# Side-chain replacements in an antibody Fv against a VOC family protein

The target is a VOC family protein from the Terrabacteria group: MRITGIDHIVLTVRSIETSIDFYSRVLGMGVITFGHGRTALRFGDQKINLHAADDPIAPHATQPIPGSADLCLVADGTIDEIREHLAAKAVPVELGPVKRTGAQGTICSLYVRGP

Starting Fv (heavy chain H: and light chain L:, each numbered sequentially): VH: DVQLQESGPSLVKPSQTLSLTCSVTGDSVTSLYWSWIRKFPGNRLEYMGYVNLEGNAYYNPSLKSRISITRDTSKNQYYLDLNSVTTEDTATYYCANGSGSYWGQGTLVTVSA VL: DIVLTQSPATLSVTPGNSVSLSCRASQSVENHLHWYQQKSHESPRLLIKYADIRASGIPSRFRGRGRGTRFRLSINSVETEDFGMYFCQQSTPAGDTFGGGTKLEIK

All structures and binding effects described here are computed predictions, not measurements.

## 1. L:Pro93Phe

L:Pro93 in CDR-L3 rests against target Arg25, Val26 and Gly28, and its backbone hydrogen-bonds to target Lys89. Under L:Pro93Phe, predicted binding is far worse than for the parent sequence, meaning the best design so far. The mutant cannot be placed reliably on the target. Proline's compact ring may both fit this surface and hold the loop in shape.

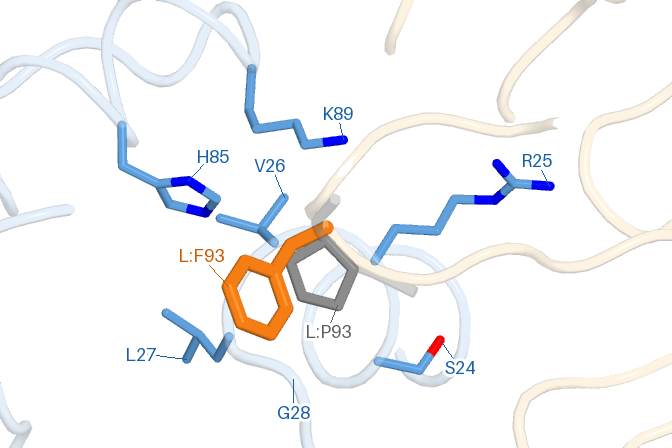
L:Pro93Phe, with the old side chain gray, the new one orange and target residues blue, including Arg25, Val26, Gly28 and Lys89. The close-ups each come from a single predicted structure, whose polar contacts are dashed; the text goes by what most predictions agree on, which may be fewer bonds.

## 2. L:Ser91Lys

L:Ser91, also in CDR-L3, only grazes target Ser24 and Arg25. The predicted verdict on L:Ser91Lys is a large loss. No dependable binding geometry emerges, perhaps because a long, positive side chain is hard to accommodate beside target Arg25.

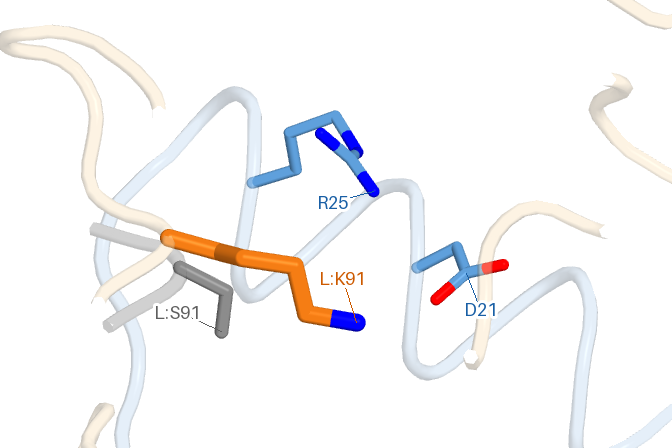
L:Ser91Lys with target Asp21 and Arg25.

## 3. H:Asn52Trp

H:Asn52 in CDR-H2 hydrogen-bonds to the backbone of Ala90 in a target loop. For H:Asn52Trp, modelled binding is far weaker than that of the parent sequence. The new contacts are uncertain, but a bulky indole probably cannot reproduce the small amide's bond.

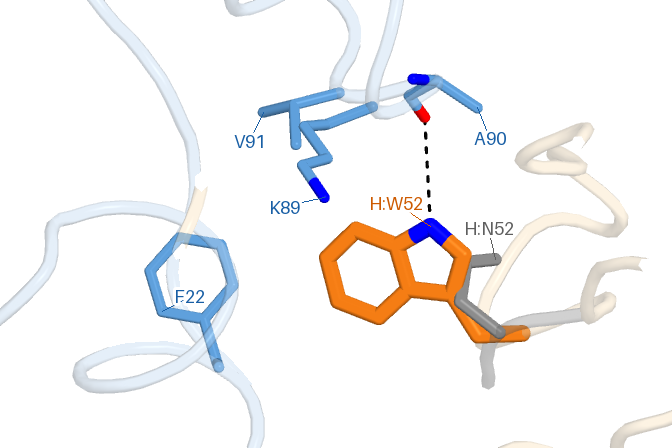
H:Asn52Trp with target Phe22, Lys89, Ala90 and Val91.

## 4. H:Ser99Ile

H:Ser99 in CDR-H3 lies against Glu17 on a target helix and hydrogen-bonds to it. With H:Ser99Ile in place, the binder is predicted to fall far short of the parent sequence. The model finds no convincing placement. A likely cause is that isoleucine removes the hydroxyl and sets hydrocarbon beside a carboxylate.

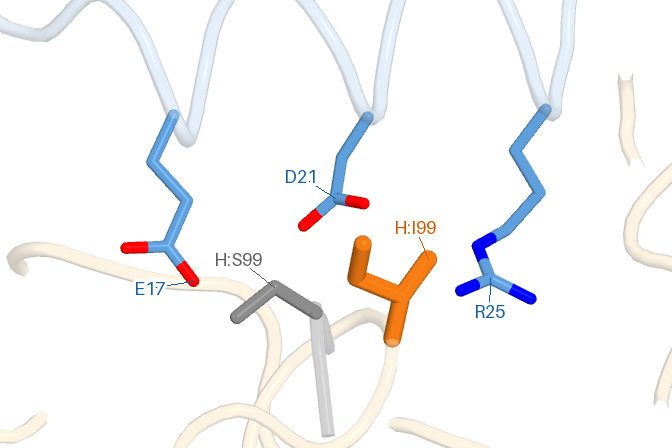
H:Ser99Ile with target Glu17, Asp21 and Arg25.

## 5. H:Leu32Ile

H:Leu32 in CDR-H1 also leans on target Glu17. Against the target, H:Leu32Ile is computed to perform far worse than the parent sequence. There are no trustworthy contacts to explain so large an effect from an isomer. Branching closer to the backbone might disturb the loop.

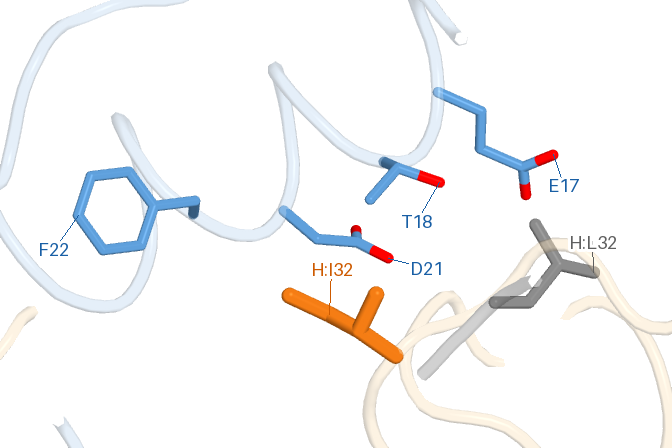
H:Leu32Ile with target Glu17, Thr18, Asp21 and Phe22.

## 6. L:Gly95Lys

L:Gly95 in CDR-L3 makes only glancing contact with target Lys89. Under L:Gly95Lys, binding is predicted to be worse. The new lysine finds no lasting partner, although L:Tyr50 gains packing and a hydrogen bond with target Ser24. The loop may need glycine's small size or flexibility, and repulsion from target Lys89 could add to the cost.

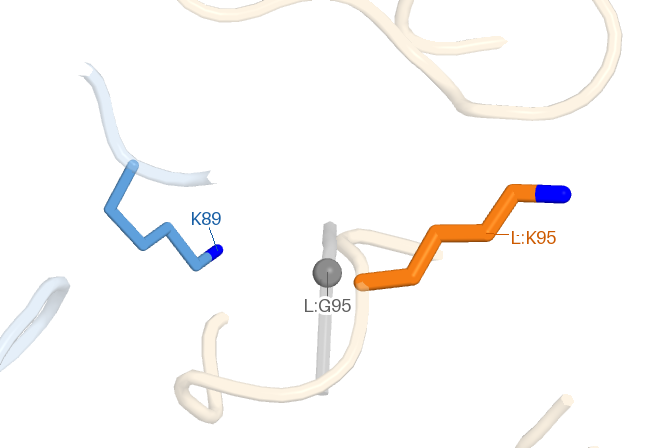
L:Gly95Lys with target Lys89.

## 7. H:Ala57Asp

H:Ala57 in CDR-H2 just reaches target Ala90. The computed verdict on H:Ala57Asp is a large loss. The bound arrangement becomes uncertain, so the cause is unclear. A carboxylate here might lose water without finding a partner, even with target Lys89 in the neighborhood.

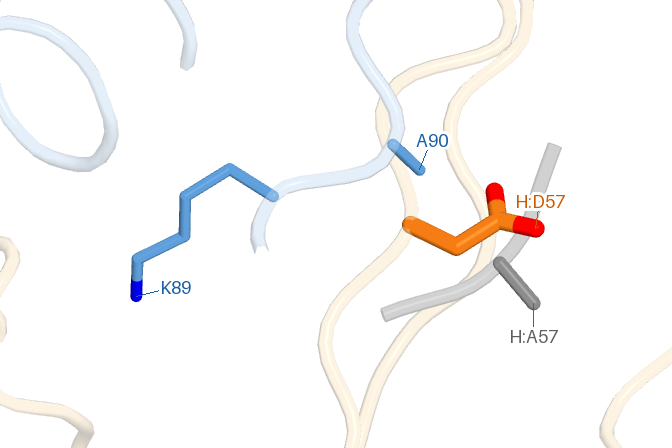
H:Ala57Asp laid onto the parent sequence's pose, with target Lys89 and Ala90.

## 8. H:Tyr50Arg

H:Tyr50 in CDR-H2 lies against target Arg25 and hydrogen-bonds to the backbone of target Lys89. For H:Tyr50Arg, expected binding is far weaker than that of the parent sequence. No reliable complex is obtained. An aromatic ring is a good neighbor for arginine, whereas another positive charge between these two basic residues is probably repelled.

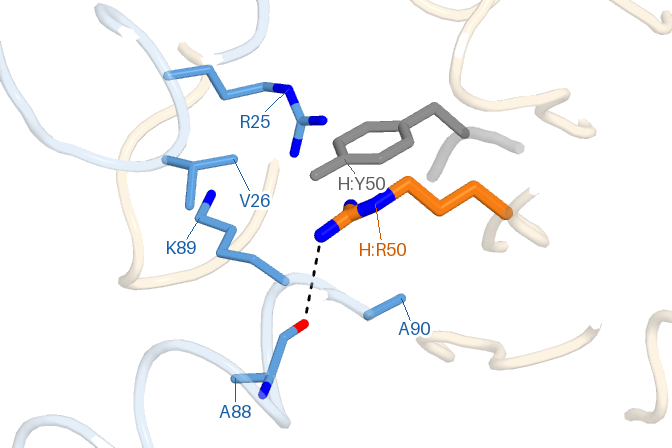
H:Tyr50Arg with target Arg25, Val26, Ala88, Lys89 and Ala90.

## 9. L:Pro93Glu

This replacement puts an acid where L:Pro93 covers target Arg25, Val26 and Gly28. With L:Pro93Glu in place, the binder is predicted to underperform the parent sequence by a wide margin. Its position on the target is unresolved. Since an aromatic and an acid both fare badly, proline's shape and backbone constraint are probably what matter.

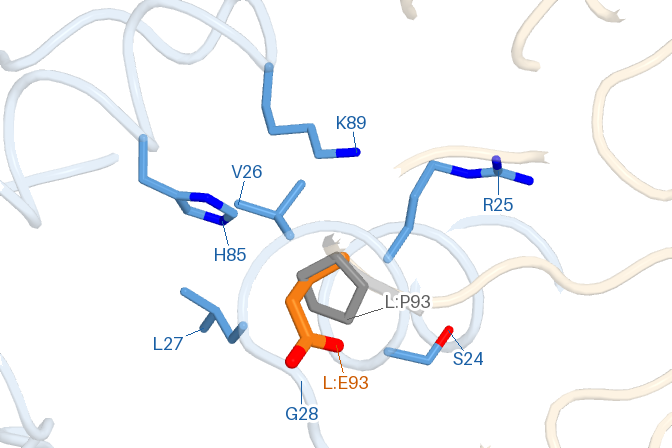
L:Pro93Glu with target Ser24 through Gly28, His85 and Lys89.

## 10. L:Gly95Asn

Here L:Gly95, on the fringe of target Lys89, becomes a neutral amide. L:Gly95Asn performs worse than the parent sequence in the prediction. Asparagine holds no consistent target contact, while L:Tyr50 again gains a hydrogen bond to target Ser24. A loss without added charge suggests that giving up glycine is itself costly.

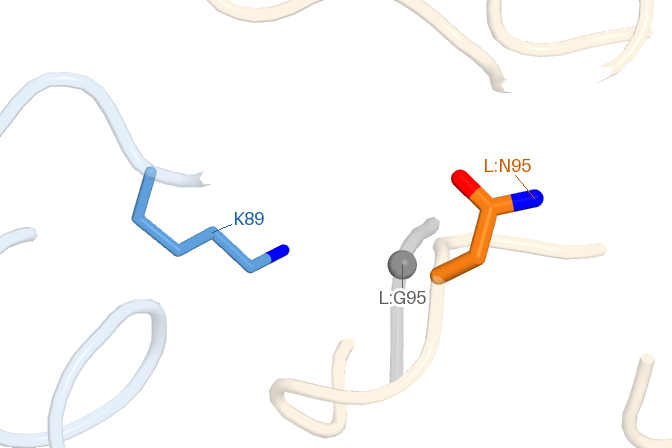
L:Gly95Asn with target Lys89.

## 11. L:Gly95Arg

The same glycine, which brushes target Lys89, now becomes arginine. Under L:Gly95Arg, modelled binding is far worse. This time the binder has no well-defined placement. Greater bulk and a like charge near target Lys89 may compound the loss of glycine.

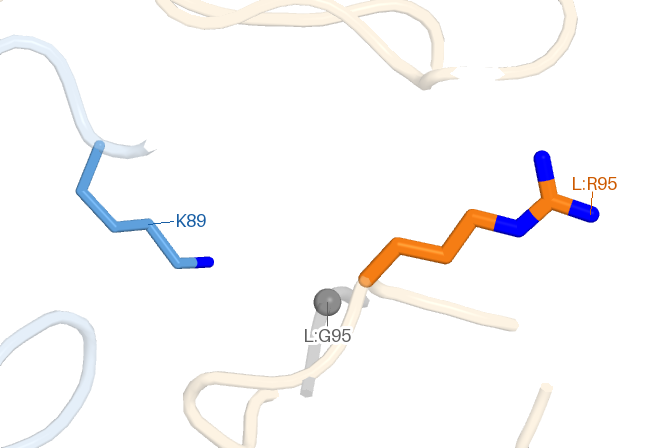
L:Gly95Arg with target Lys89.

## 12. H:Tyr33Leu

H:Tyr33 in CDR-H1 sits against Asp21 on the target helix. The predicted verdict on H:Tyr33Leu is roughly neutral, and the starting Fv remains the parent sequence. Leucine keeps the contact, which suggests that it does not require an aromatic ring. Elsewhere, target Ser24 switches its hydrogen bond from L:His32 to L:Tyr50.

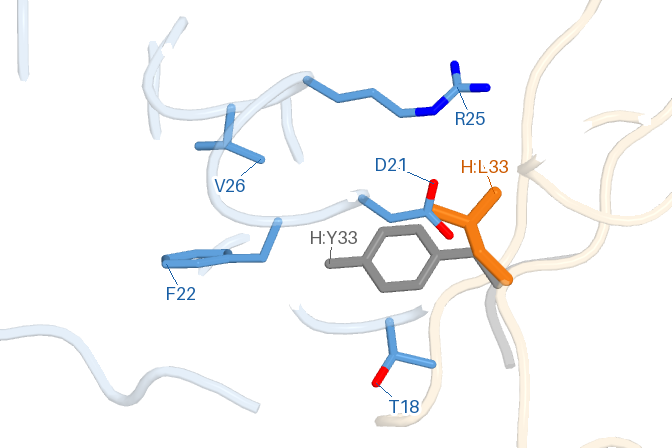
H:Tyr33Leu with target Thr18, Asp21, Phe22, Arg25 and Val26.

## 13. H:Asn97His

H:Asn97 in CDR-H3 hydrogen-bonds to target Glu17. For H:Asn97His, computed binding is far weaker than that of the parent sequence. The complex is too uncertain to show new contacts. Histidine can also donate a hydrogen bond, but its larger ring may not present the donor at a suitable distance and angle.

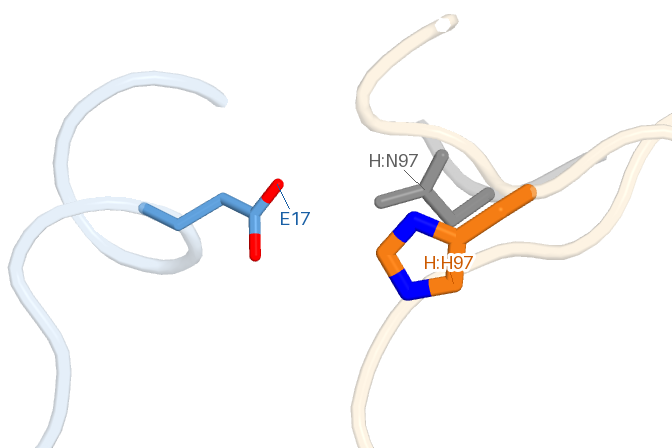
H:Asn97His with target Glu17.

## 14. H:Gly98Thr

H:Gly98 in CDR-H3 hydrogen-bonds to target Arg25 through its backbone. With H:Gly98Thr in place, the binder is predicted to outbind the parent sequence, and the replacement is carried forward.

Threonine keeps the backbone bond and adds a hydrogen bond to target Asp21. Giving that carboxylate a short polar partner probably outweighs two losses elsewhere: the bond from H:Tyr50 to the backbone of target Lys89, and the contact between L:His32 and target Gly28.

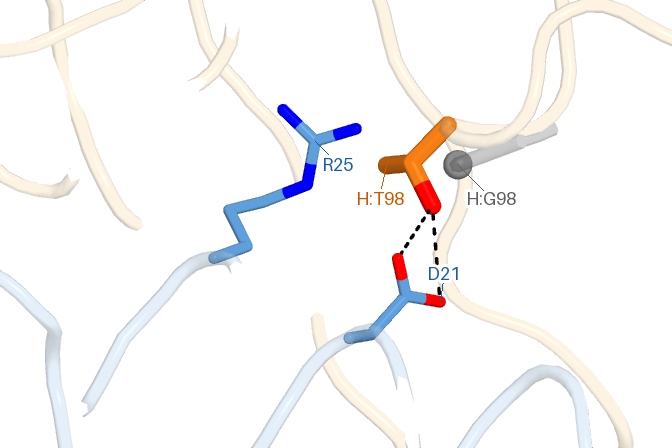
H:Gly98Thr with target Asp21 and Arg25.

## 15. L:His32Leu

In the new parent sequence, L:His32 in CDR-L1 hydrogen-bonds to target Ser24 and to the backbone of target Met29. Against the target, L:His32Leu is predicted to perform far better, so it is kept alongside H:Gly98Thr.

Leucine gives up both bonds and settles against target Ser24 and Gly28, where the helix runs into a loop. Nearby, L:Glu30 gains contact with target Gly30 and a salt bridge with target Arg42, both on strands. H:Thr98 now rests against target Arg25, while H:Ser99 loses its packing against target Glu17. A nonpolar side chain may fit this patch more closely and let CDR-L1 reach the strands, though the direct and indirect effects cannot be separated.

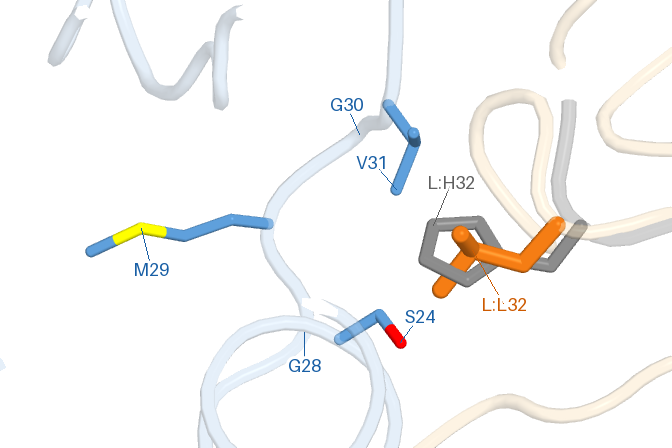
L:His32Leu with target Ser24 and Gly28 through Val31.

## 16. L:Leu32Gly

This replacement removes the L:Leu32 side chain that covers target Ser24 and Gly28. Under L:Leu32Gly, predicted binding is worse, so leucine stays. Glycine makes no persistent target contact, and the L:Pro93 backbone loses its bond to target Lys89. L:Asn31 picks up contact with target Gly30, and L:Tyr50 hydrogen-bonds to target Ser24, apparently without compensating. This suggests that leucine contributes by filling space at the helix end.

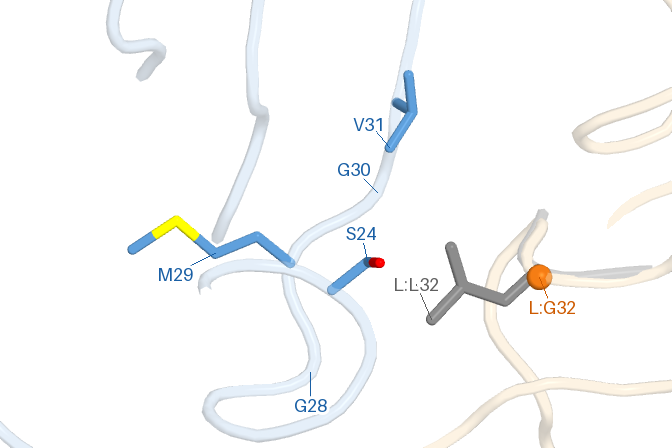
L:Leu32Gly with target Ser24 and Gly28 through Val31.

## The final design and what the target wants

The best design is H:Gly98Thr + L:His32Leu. It has a confidently modelled interface and is predicted to bind far better than the starting Fv.

Final sequence: VH: DVQLQESGPSLVKPSQTLSLTCSVTGDSVTSLYWSWIRKFPGNRLEYMGYVNLEGNAYYNPSLKSRISITRDTSKNQYYLDLNSVTTEDTATYYCANTSGSYWGQGTLVTVSA VL: DIVLTQSPATLSVTPGNSVSLSCRASQSVENLLHWYQQKSHESPRLLIKYADIRASGIPSRFRGRGRGTRFRLSINSVETEDFGMYFCQQSTPAGDTFGGGTKLEIK

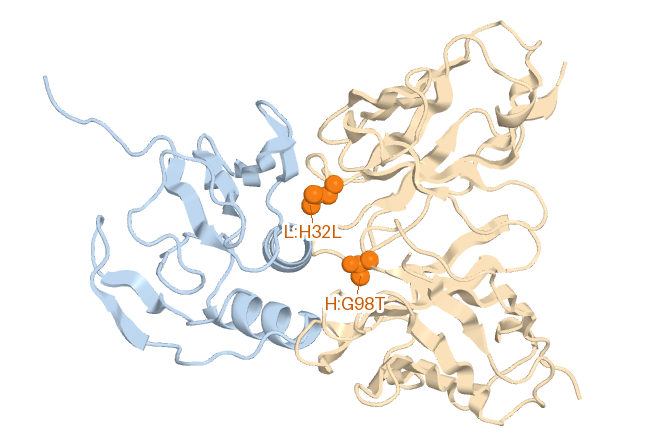
The whole final complex, with the target pale blue, the binder pale orange and the H:Thr98 and L:Leu32 side chains as orange spheres.

The predictions favor a binder that follows the target helix from Glu17 to Arg25 and meets its acidic residues with short, polar side chains. H:Asn97 and H:Ser99 hydrogen-bond to target Glu17, with H:Leu32 alongside, and H:Thr98 links target Asp21 and Arg25. That arginine also has an aromatic neighbor in H:Tyr50 and a salt-bridge partner in L:Asp96, whose contribution is untested.

At the helix end, around target Ser24 to Gly28, the predictions favor nonpolar packing from L:Leu32 and L:Pro93, even at the price of histidine's two hydrogen bonds. Polar contacts flank this core: H:Asn52 to the backbone of target Ala90, and L:Glu30 to target Arg42. H:Tyr33 appears more permissive, since leucine does about as well there.

The predictions argue against adding positive charge near target Arg25 or Lys89, putting bulkier residues at H:Asn52, H:Asn97 or H:Ser99, and replacing L:Pro93 or L:Gly95. They also disfavor aspartate at H:Ala57 and isoleucine at H:Leu32, so neither a marginal contact nor a conservative replacement should be assumed safe.